Mutating a minibinder against a Prochlorococcus aldolase

The target is a putative deoxyribose-phosphate aldolase from Prochlorococcus.

Target sequence: MFNIDYELNEKIHAIIINPYLSLEELNANCALIQKYNIKNVSTSLNFLSHIKNVLGNYKLNINSLISYPFADLPFEFIDEFVCYAQDAGATGIEYTPNFLNLSKNNLNNFASEIESINASELKVTIIINKSKLDKELFEKAIKISLELGITNFQFGDGFGPAISNVDIVEILKFVGIQNSIKVVGGIKTLSQVIDFFDLGIDCIGTSNFDEIFKEIKRI

Starting minibinder: GDKLEEFEEKIEDIFEEYGERAEKLLKKMVENFGNMPKFIIREGEEEGASEEDTEKKIEEELERMEKKYEKRFERALERFEEKLEEAIEEYEDS

Every structure and change in binding described here is a computer prediction, not a measurement.

What happens when the binder's phenylalanine 39 goes to glutamate and arginine 42 to histidine? Both sit on its first helix, where Phe39 rests against the target's Leu107, Asn108, Ala111 and Ile144, and Arg42 forms a salt bridge with Glu147. Result: the mutant scores far below the starting design and has no reliable docked position. A charge facing a greasy patch and a missing salt bridge could each be responsible.

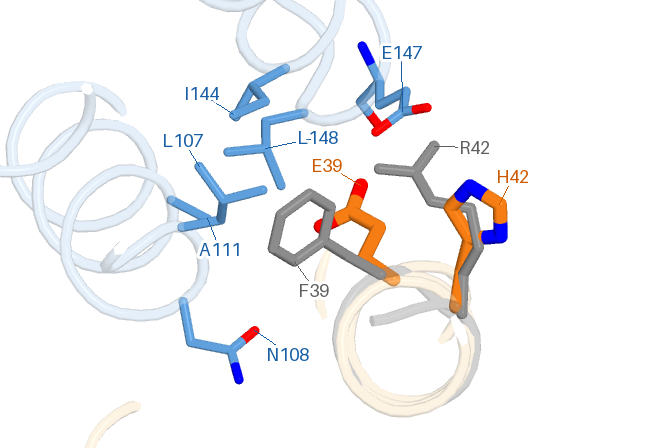
Phenylalanine 39 to glutamate and arginine 42 to histidine, overlaid on the earlier pose near target Leu107, Ile144 and Glu147, with old side chains gray, new ones orange and target residues blue. Each close-up shows one of several predicted models, with close polar atoms joined by dashes; some don't hold up in repeat predictions, and the text doesn't count them.

How about arginine 21 to asparagine, on the first helix, with methionine 65 to leucine, on the second? Arg21 touches the target's Gln86 and pairs with Glu121, while Met65 lies against target Glu115. Result: predicted affinity is about the same, so the starting sequence remains the working design. Both replacements still touch their respective glutamates, but the salt bridge is gone, suggesting it is dispensable.

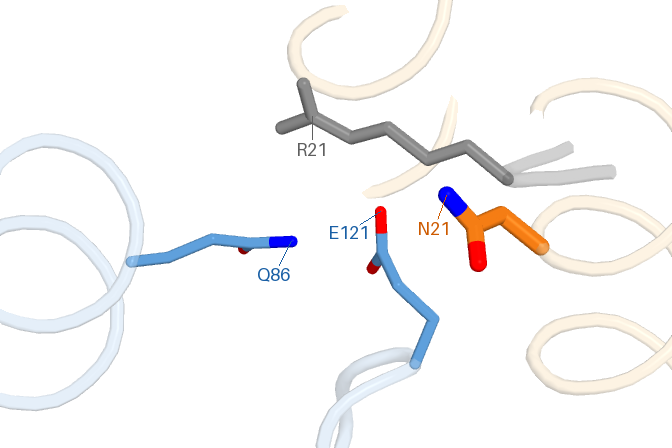
Arginine 21 to asparagine, with target Gln86 and Glu121.

Can the binder take lysine 24 to tyrosine and arginine 64 to tryptophan? Lys24, on the first helix, touches target Glu121. Arg64, on the second, meets the target's Phe75, pairs with Glu115 and hydrogen bonds to Ser116. Result: these mutations are expected to reduce affinity sharply, and no dependable complex emerges. Bulky neutral rings may be poor substitutes for flexible positive side chains beside glutamates.

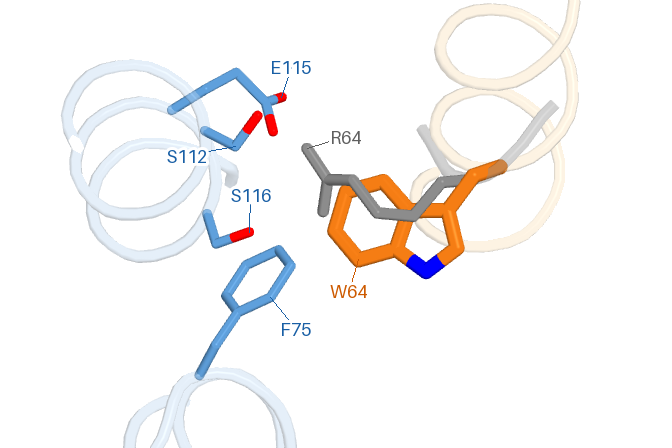
Arginine 64 to tryptophan, overlaid on the earlier pose with target Phe75, Glu115 and Ser116.

What about leucine 25 to arginine and arginine 72 to glutamine? From the first helix, Leu25 contacts target Ser120; from the second, Arg72 contacts target Val82 and Cys83. Result: predicted affinity is far lower, and the binder's placement is uncertain. Arginine may not fit in the leucine's space, though either mutation could be at fault.

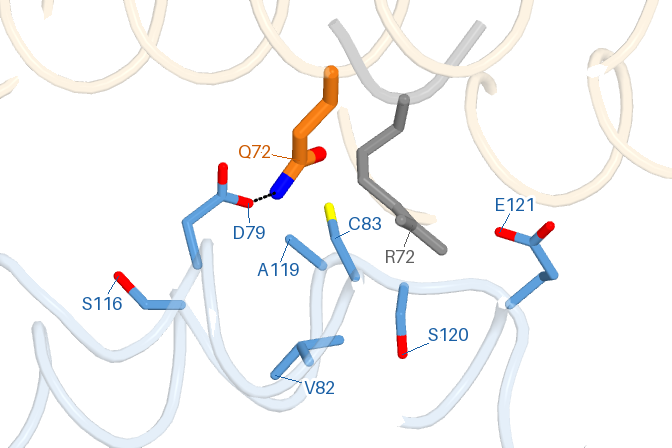
Arginine 72 to glutamine, with target Asp79, Val82 and Cys83.

Does it matter if arginine 21 goes to tyrosine and arginine 72 to isoleucine? These are the binder's contacts with target Gln86 and Glu121, and with Val82 and Cys83, respectively. Result: the mutant scores about level with the working design and is set aside. Tyr21 hydrogen bonds to target Gln86 and Ile72 touches target Ala119, perhaps offsetting lost salt bridges to Glu121, Asp79 and Asp87.

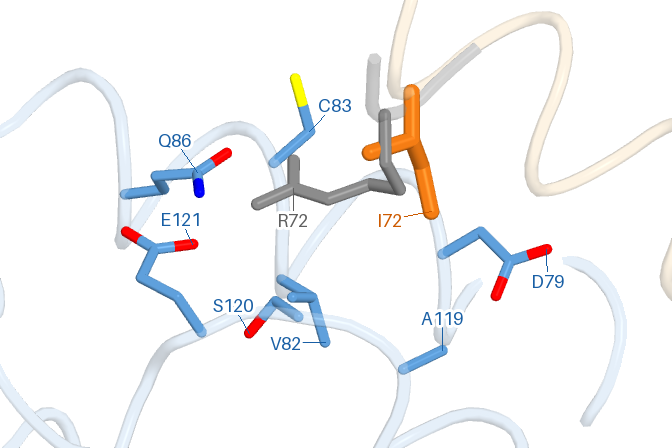
Arginine 72 to isoleucine, with target Val82, Cys83 and Ala119.

What do lysine 28 to valine and lysine 68 to arginine do? Lys28, on the first helix, hydrogen bonds to the target's Asn118 and Ser120 backbone. Lys68, on the second, pairs with target Glu115 and touches Ala119. Result: predicted affinity is lower. Val28 merely touches target Ala119. Arg68 engages the target's Asp79, Glu115 and Ser116, but binder Arg64 loses its bonds to the latter two, so the arginines may be competing.

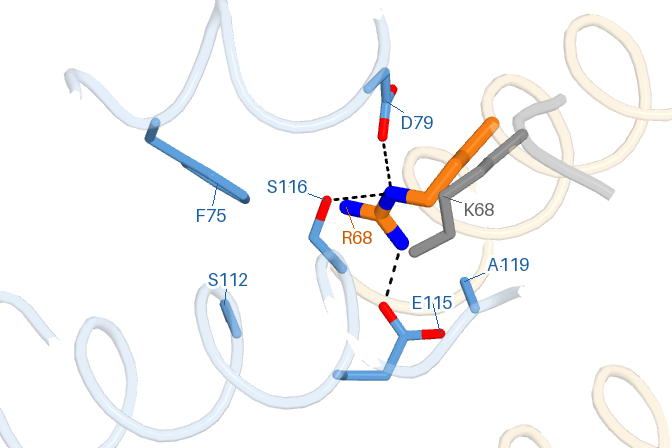
Lysine 68 to arginine, with target Asp79, Glu115 and Ser116.

And lysine 28 to threonine with arginine 72 to histidine? The lysine bonds to the target's Asn118 and Ser120, and the arginine lies along its Val82 and Cys83. Result: this mutant scores above the working design and replaces it, carrying both mutations forward. Thr28 trades hydrogen bonds for contact with target Ala119. His72 hydrogen bonds to target Asp79, and binder Arg75 gains bonds to the target's Gln86 and Cys83 backbone. The compact histidine may leave its neighbor room to settle.

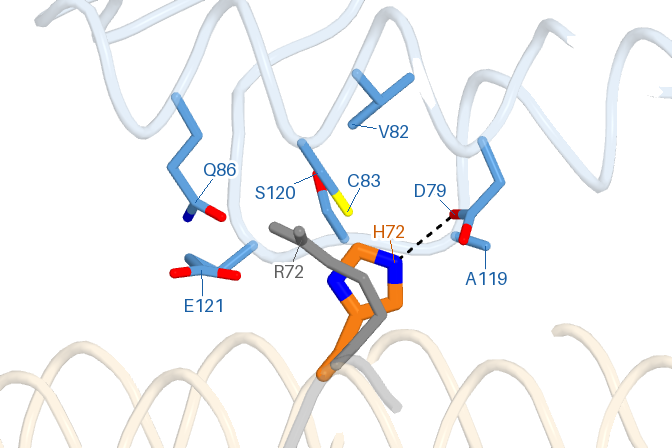
Arginine 72 to histidine, with target Asp79, Cys83 and Gln86.

How does the second helix respond to arginine 64 to isoleucine and tyrosine 69 to tryptophan? Arg64 meets target Phe75 and Glu115, and Tyr69 sits against target Ala119. Result: the pair is expected to reduce affinity. The binder docks differently, with Trp69 against target Phe75 and Ile64 making no lasting contact. The larger ring or the lost salt bridge might drive that shift.

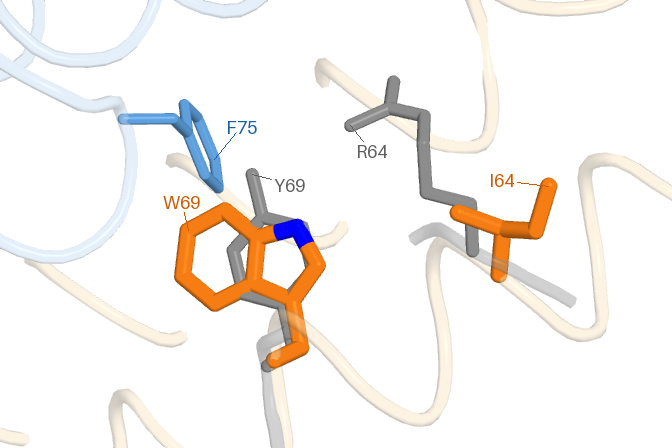
Tyrosine 69 to tryptophan and arginine 64 to isoleucine near target Phe75, with the old binder overlaid on the new pose.

What follows from glutamate 61 to glutamine and arginine 75 to lysine, on the same helix? Glu61 hydrogen bonds to target Ser112, close to the like-charged Glu115. Arg75 bonds to the target's Cys83 backbone and Gln86 and pairs with Asp87. Result: the mutant falls far below the working design in predicted affinity. Gln61 keeps its hydrogen bond, but Lys75 only touches target Cys83. Lysine probably cannot replace arginine's broad group, which bonds in several directions at once.

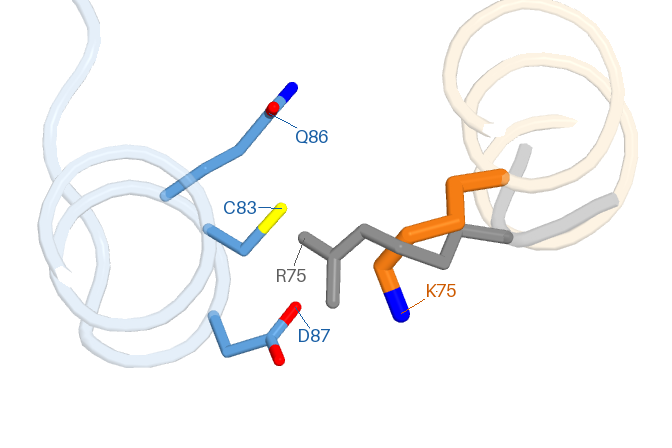
Arginine 75 to lysine, with target Cys83, Gln86 and Asp87.

What if phenylalanine 39 goes to lysine and lysine 57 to methionine? Phe39 covers the target patch around Leu107 and Ile144, while Lys57, on the second helix, only grazes target Asn108. Result: predicted affinity is much lower. Lys39 leaves the patch for the target's Glu147 and Leu148, and Met57 has no stable partner. The new salt bridge to Glu147 seems a poor trade for burying a ring.

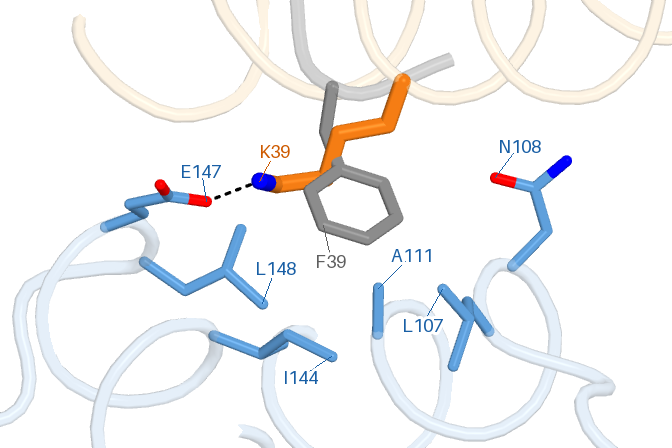
Phenylalanine 39 to lysine, with target Leu107, Ile144, Glu147 and Leu148.

How do glutamate 61 to phenylalanine and arginine 64 to histidine fare? The glutamate bonds to target Ser112, and the arginine spans target Phe75 and Glu115. Result: the mutant scores below the working design. Phe61 lies against target Glu115 and His64 still touches Phe75, but the hydrogen bond and salt bridge are gone, which may outweigh any relief from charge repulsion.

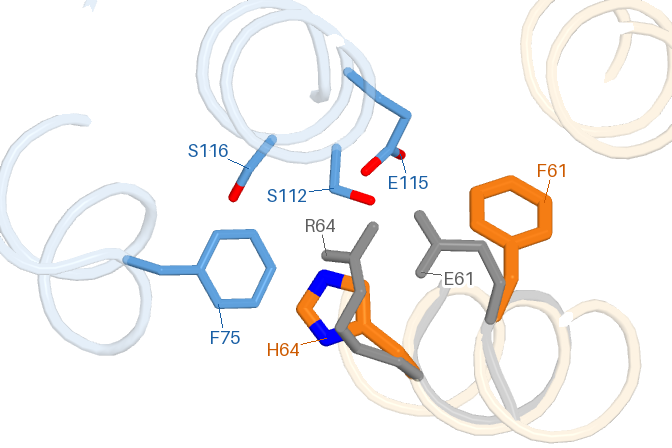
Arginine 64 to histidine and glutamate 61 to phenylalanine, with target Phe75, Ser112 and Glu115.

What comes of histidine 72 to leucine and arginine 75 to tyrosine? His72 bonds to target Asp79, and Arg75 to target Cys83, Gln86 and Asp87. Result: a large reduction in affinity is expected. Leu72 only brushes the target. Tyr75 hydrogen bonds to target Asp87 but reproduces neither the salt bridge nor the other bonds, again suggesting that arginine matters here.

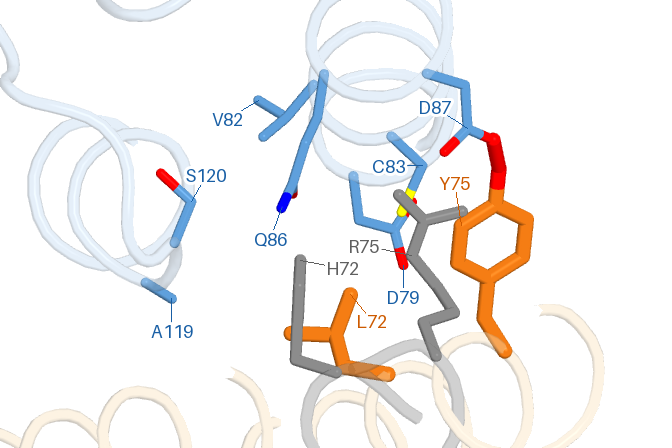
Histidine 72 to leucine and arginine 75 to tyrosine, with target Asp79, Cys83, Gln86 and Asp87.

What about arginine 64 to valine with methionine 65 to tyrosine? Both neighbors contact target Glu115, and Arg64 also meets Phe75. Result: predicted affinity is essentially unchanged, and the working design stays. The binder adopts another pose, in which Val64 has no steady contact and Tyr65 touches the target's Phe75 and Ser112 and hydrogen bonds to Asn109. The tyrosine may compensate for the missing arginine.

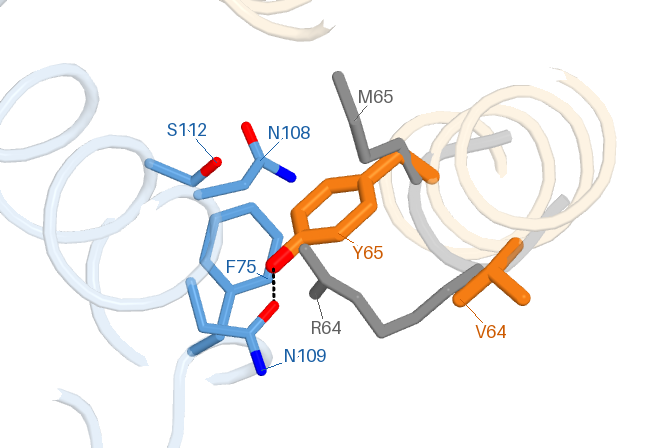
Methionine 65 to tyrosine and arginine 64 to valine near target Phe75, Asn109 and Ser112, with the old binder overlaid on the new pose.

What happens with threonine 28 to lysine and tyrosine 69 to phenylalanine? Each old side chain touches target Ala119, from a different helix. Result: these mutations are expected to enhance affinity, and both enter the working design. The restored Lys28 hydrogen bonds to the target's Asn118 and the backbone of Ser120 and Leu122, while Phe69 keeps the Ala119 contact. Lysine's reach probably suits this loop and the tyrosine hydroxyl seems unnecessary, though their contributions cannot be separated.

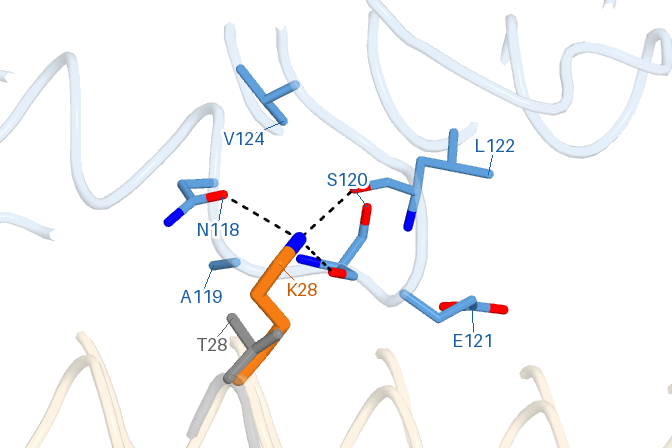
Threonine 28 to lysine, with target Asn118, Ser120 and Leu122.

Can arginine 21 go to lysine and lysine 71 to tyrosine? Arg21 forms a salt bridge with target Glu121, and Lys71, on the second helix, with target Asp79. Result: the mutant scores below the working design. Lys21 only touches target Glu121, Tyr71 lies against target Asp79 and Cys83, and binder Arg75 loses its hydrogen bonds to Cys83 and Gln86. Since position 21 tolerated earlier changes, the tyrosine is the likelier cause.

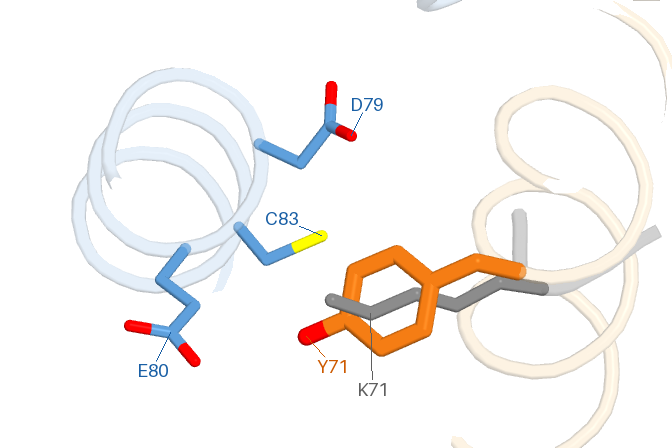
Lysine 71 to tyrosine, with target Asp79, Glu80 and Cys83.

What if lysine 71 to tyrosine comes instead with glutamate 60 to aspartate? Lys71 pairs with target Asp79, whereas Glu60, on the same helix, has no regular target contact. Result: predicted affinity is again lower. Asp60 stays out of the interface, and Tyr71 touches the target's Asp79, Glu80 and Cys83 without a salt bridge. This acidic spot appears to prefer a positive charge.

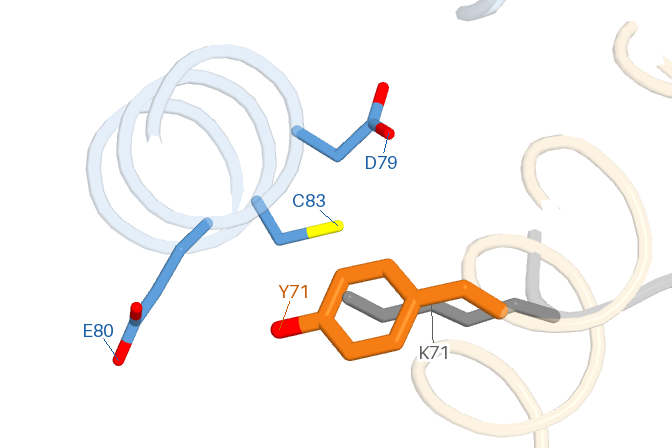
Lysine 71 to tyrosine, shown against target Asp79, Glu80 and Cys83.

How about methionine 36 to phenylalanine and glutamate 61 to asparagine? Met36, on the first helix, contacts the target's Ala111, Ser112 and Glu115, and Glu61 bonds to Ser112. Result: the mutant scores about the same and is not carried forward. Phe36 keeps those contacts and adds target Leu148, but Asn61 only skims Ser112 and binder Asn32 switches from target Glu115 to Asn118. Gains and losses may cancel.

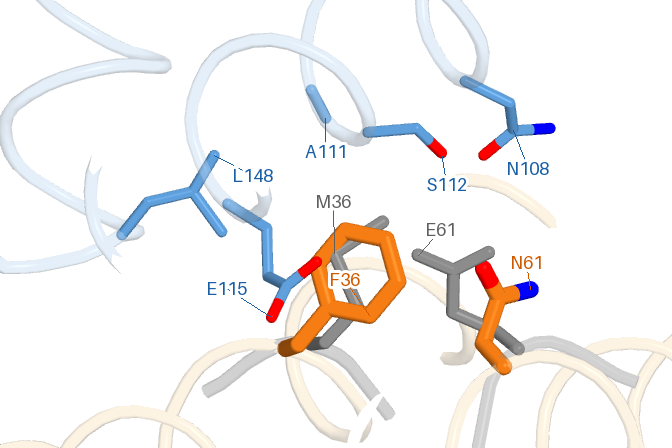
Methionine 36 to phenylalanine and glutamate 61 to asparagine, with target Ala111, Ser112, Glu115 and Leu148.

The best design overall carries tyrosine 69 to phenylalanine and arginine 72 to histidine. It scores above the start, and its interface is predicted with confidence.

Final sequence: GDKLEEFEEKIEDIFEEYGERAEKLLKKMVENFGNMPKFIIREGEEEGASEEDTEKKIEEELERMEKKFEKHFERALERFEEKLEEAIEEYEDS

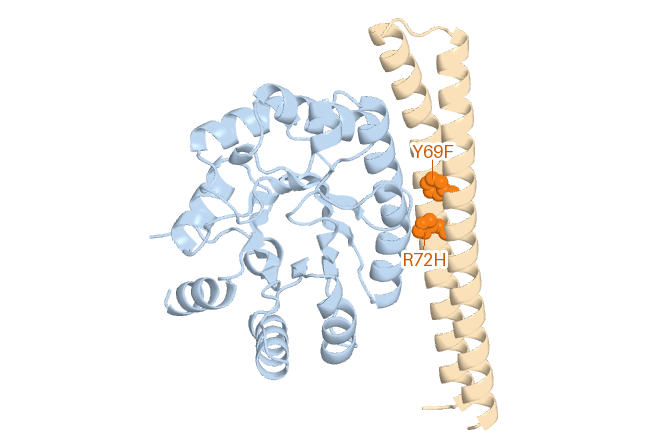
The final complex, with the target pale blue, the binder pale orange and side chains that differ from the start as orange spheres.

Although every mutation was tried with a partner, a pattern emerges. On the binder's first helix, the predictions favor a hydrophobic ring at 39 over the target's Leu107, Ala111 and Ile144, methionine or phenylalanine at 36, and lysine at 28 reaching the loop from Asn118 to Leu122. Position 21 is forgiving.

On the second helix, they favor positive side chains facing target acids: Arg64 and Lys68 at Glu115, Lys71 at Asp79, and especially Arg75 at Asp87, where it also bonds to Gln86 and the Cys83 backbone. The binder's Phe69 suits target Ala119, and its His72 supplies a hydrogen bond to target Asp79. The predictions argue against a charge at binder position 39, tyrosine at 71, replacing Arg75, and giving up Arg64 without a compensating contact.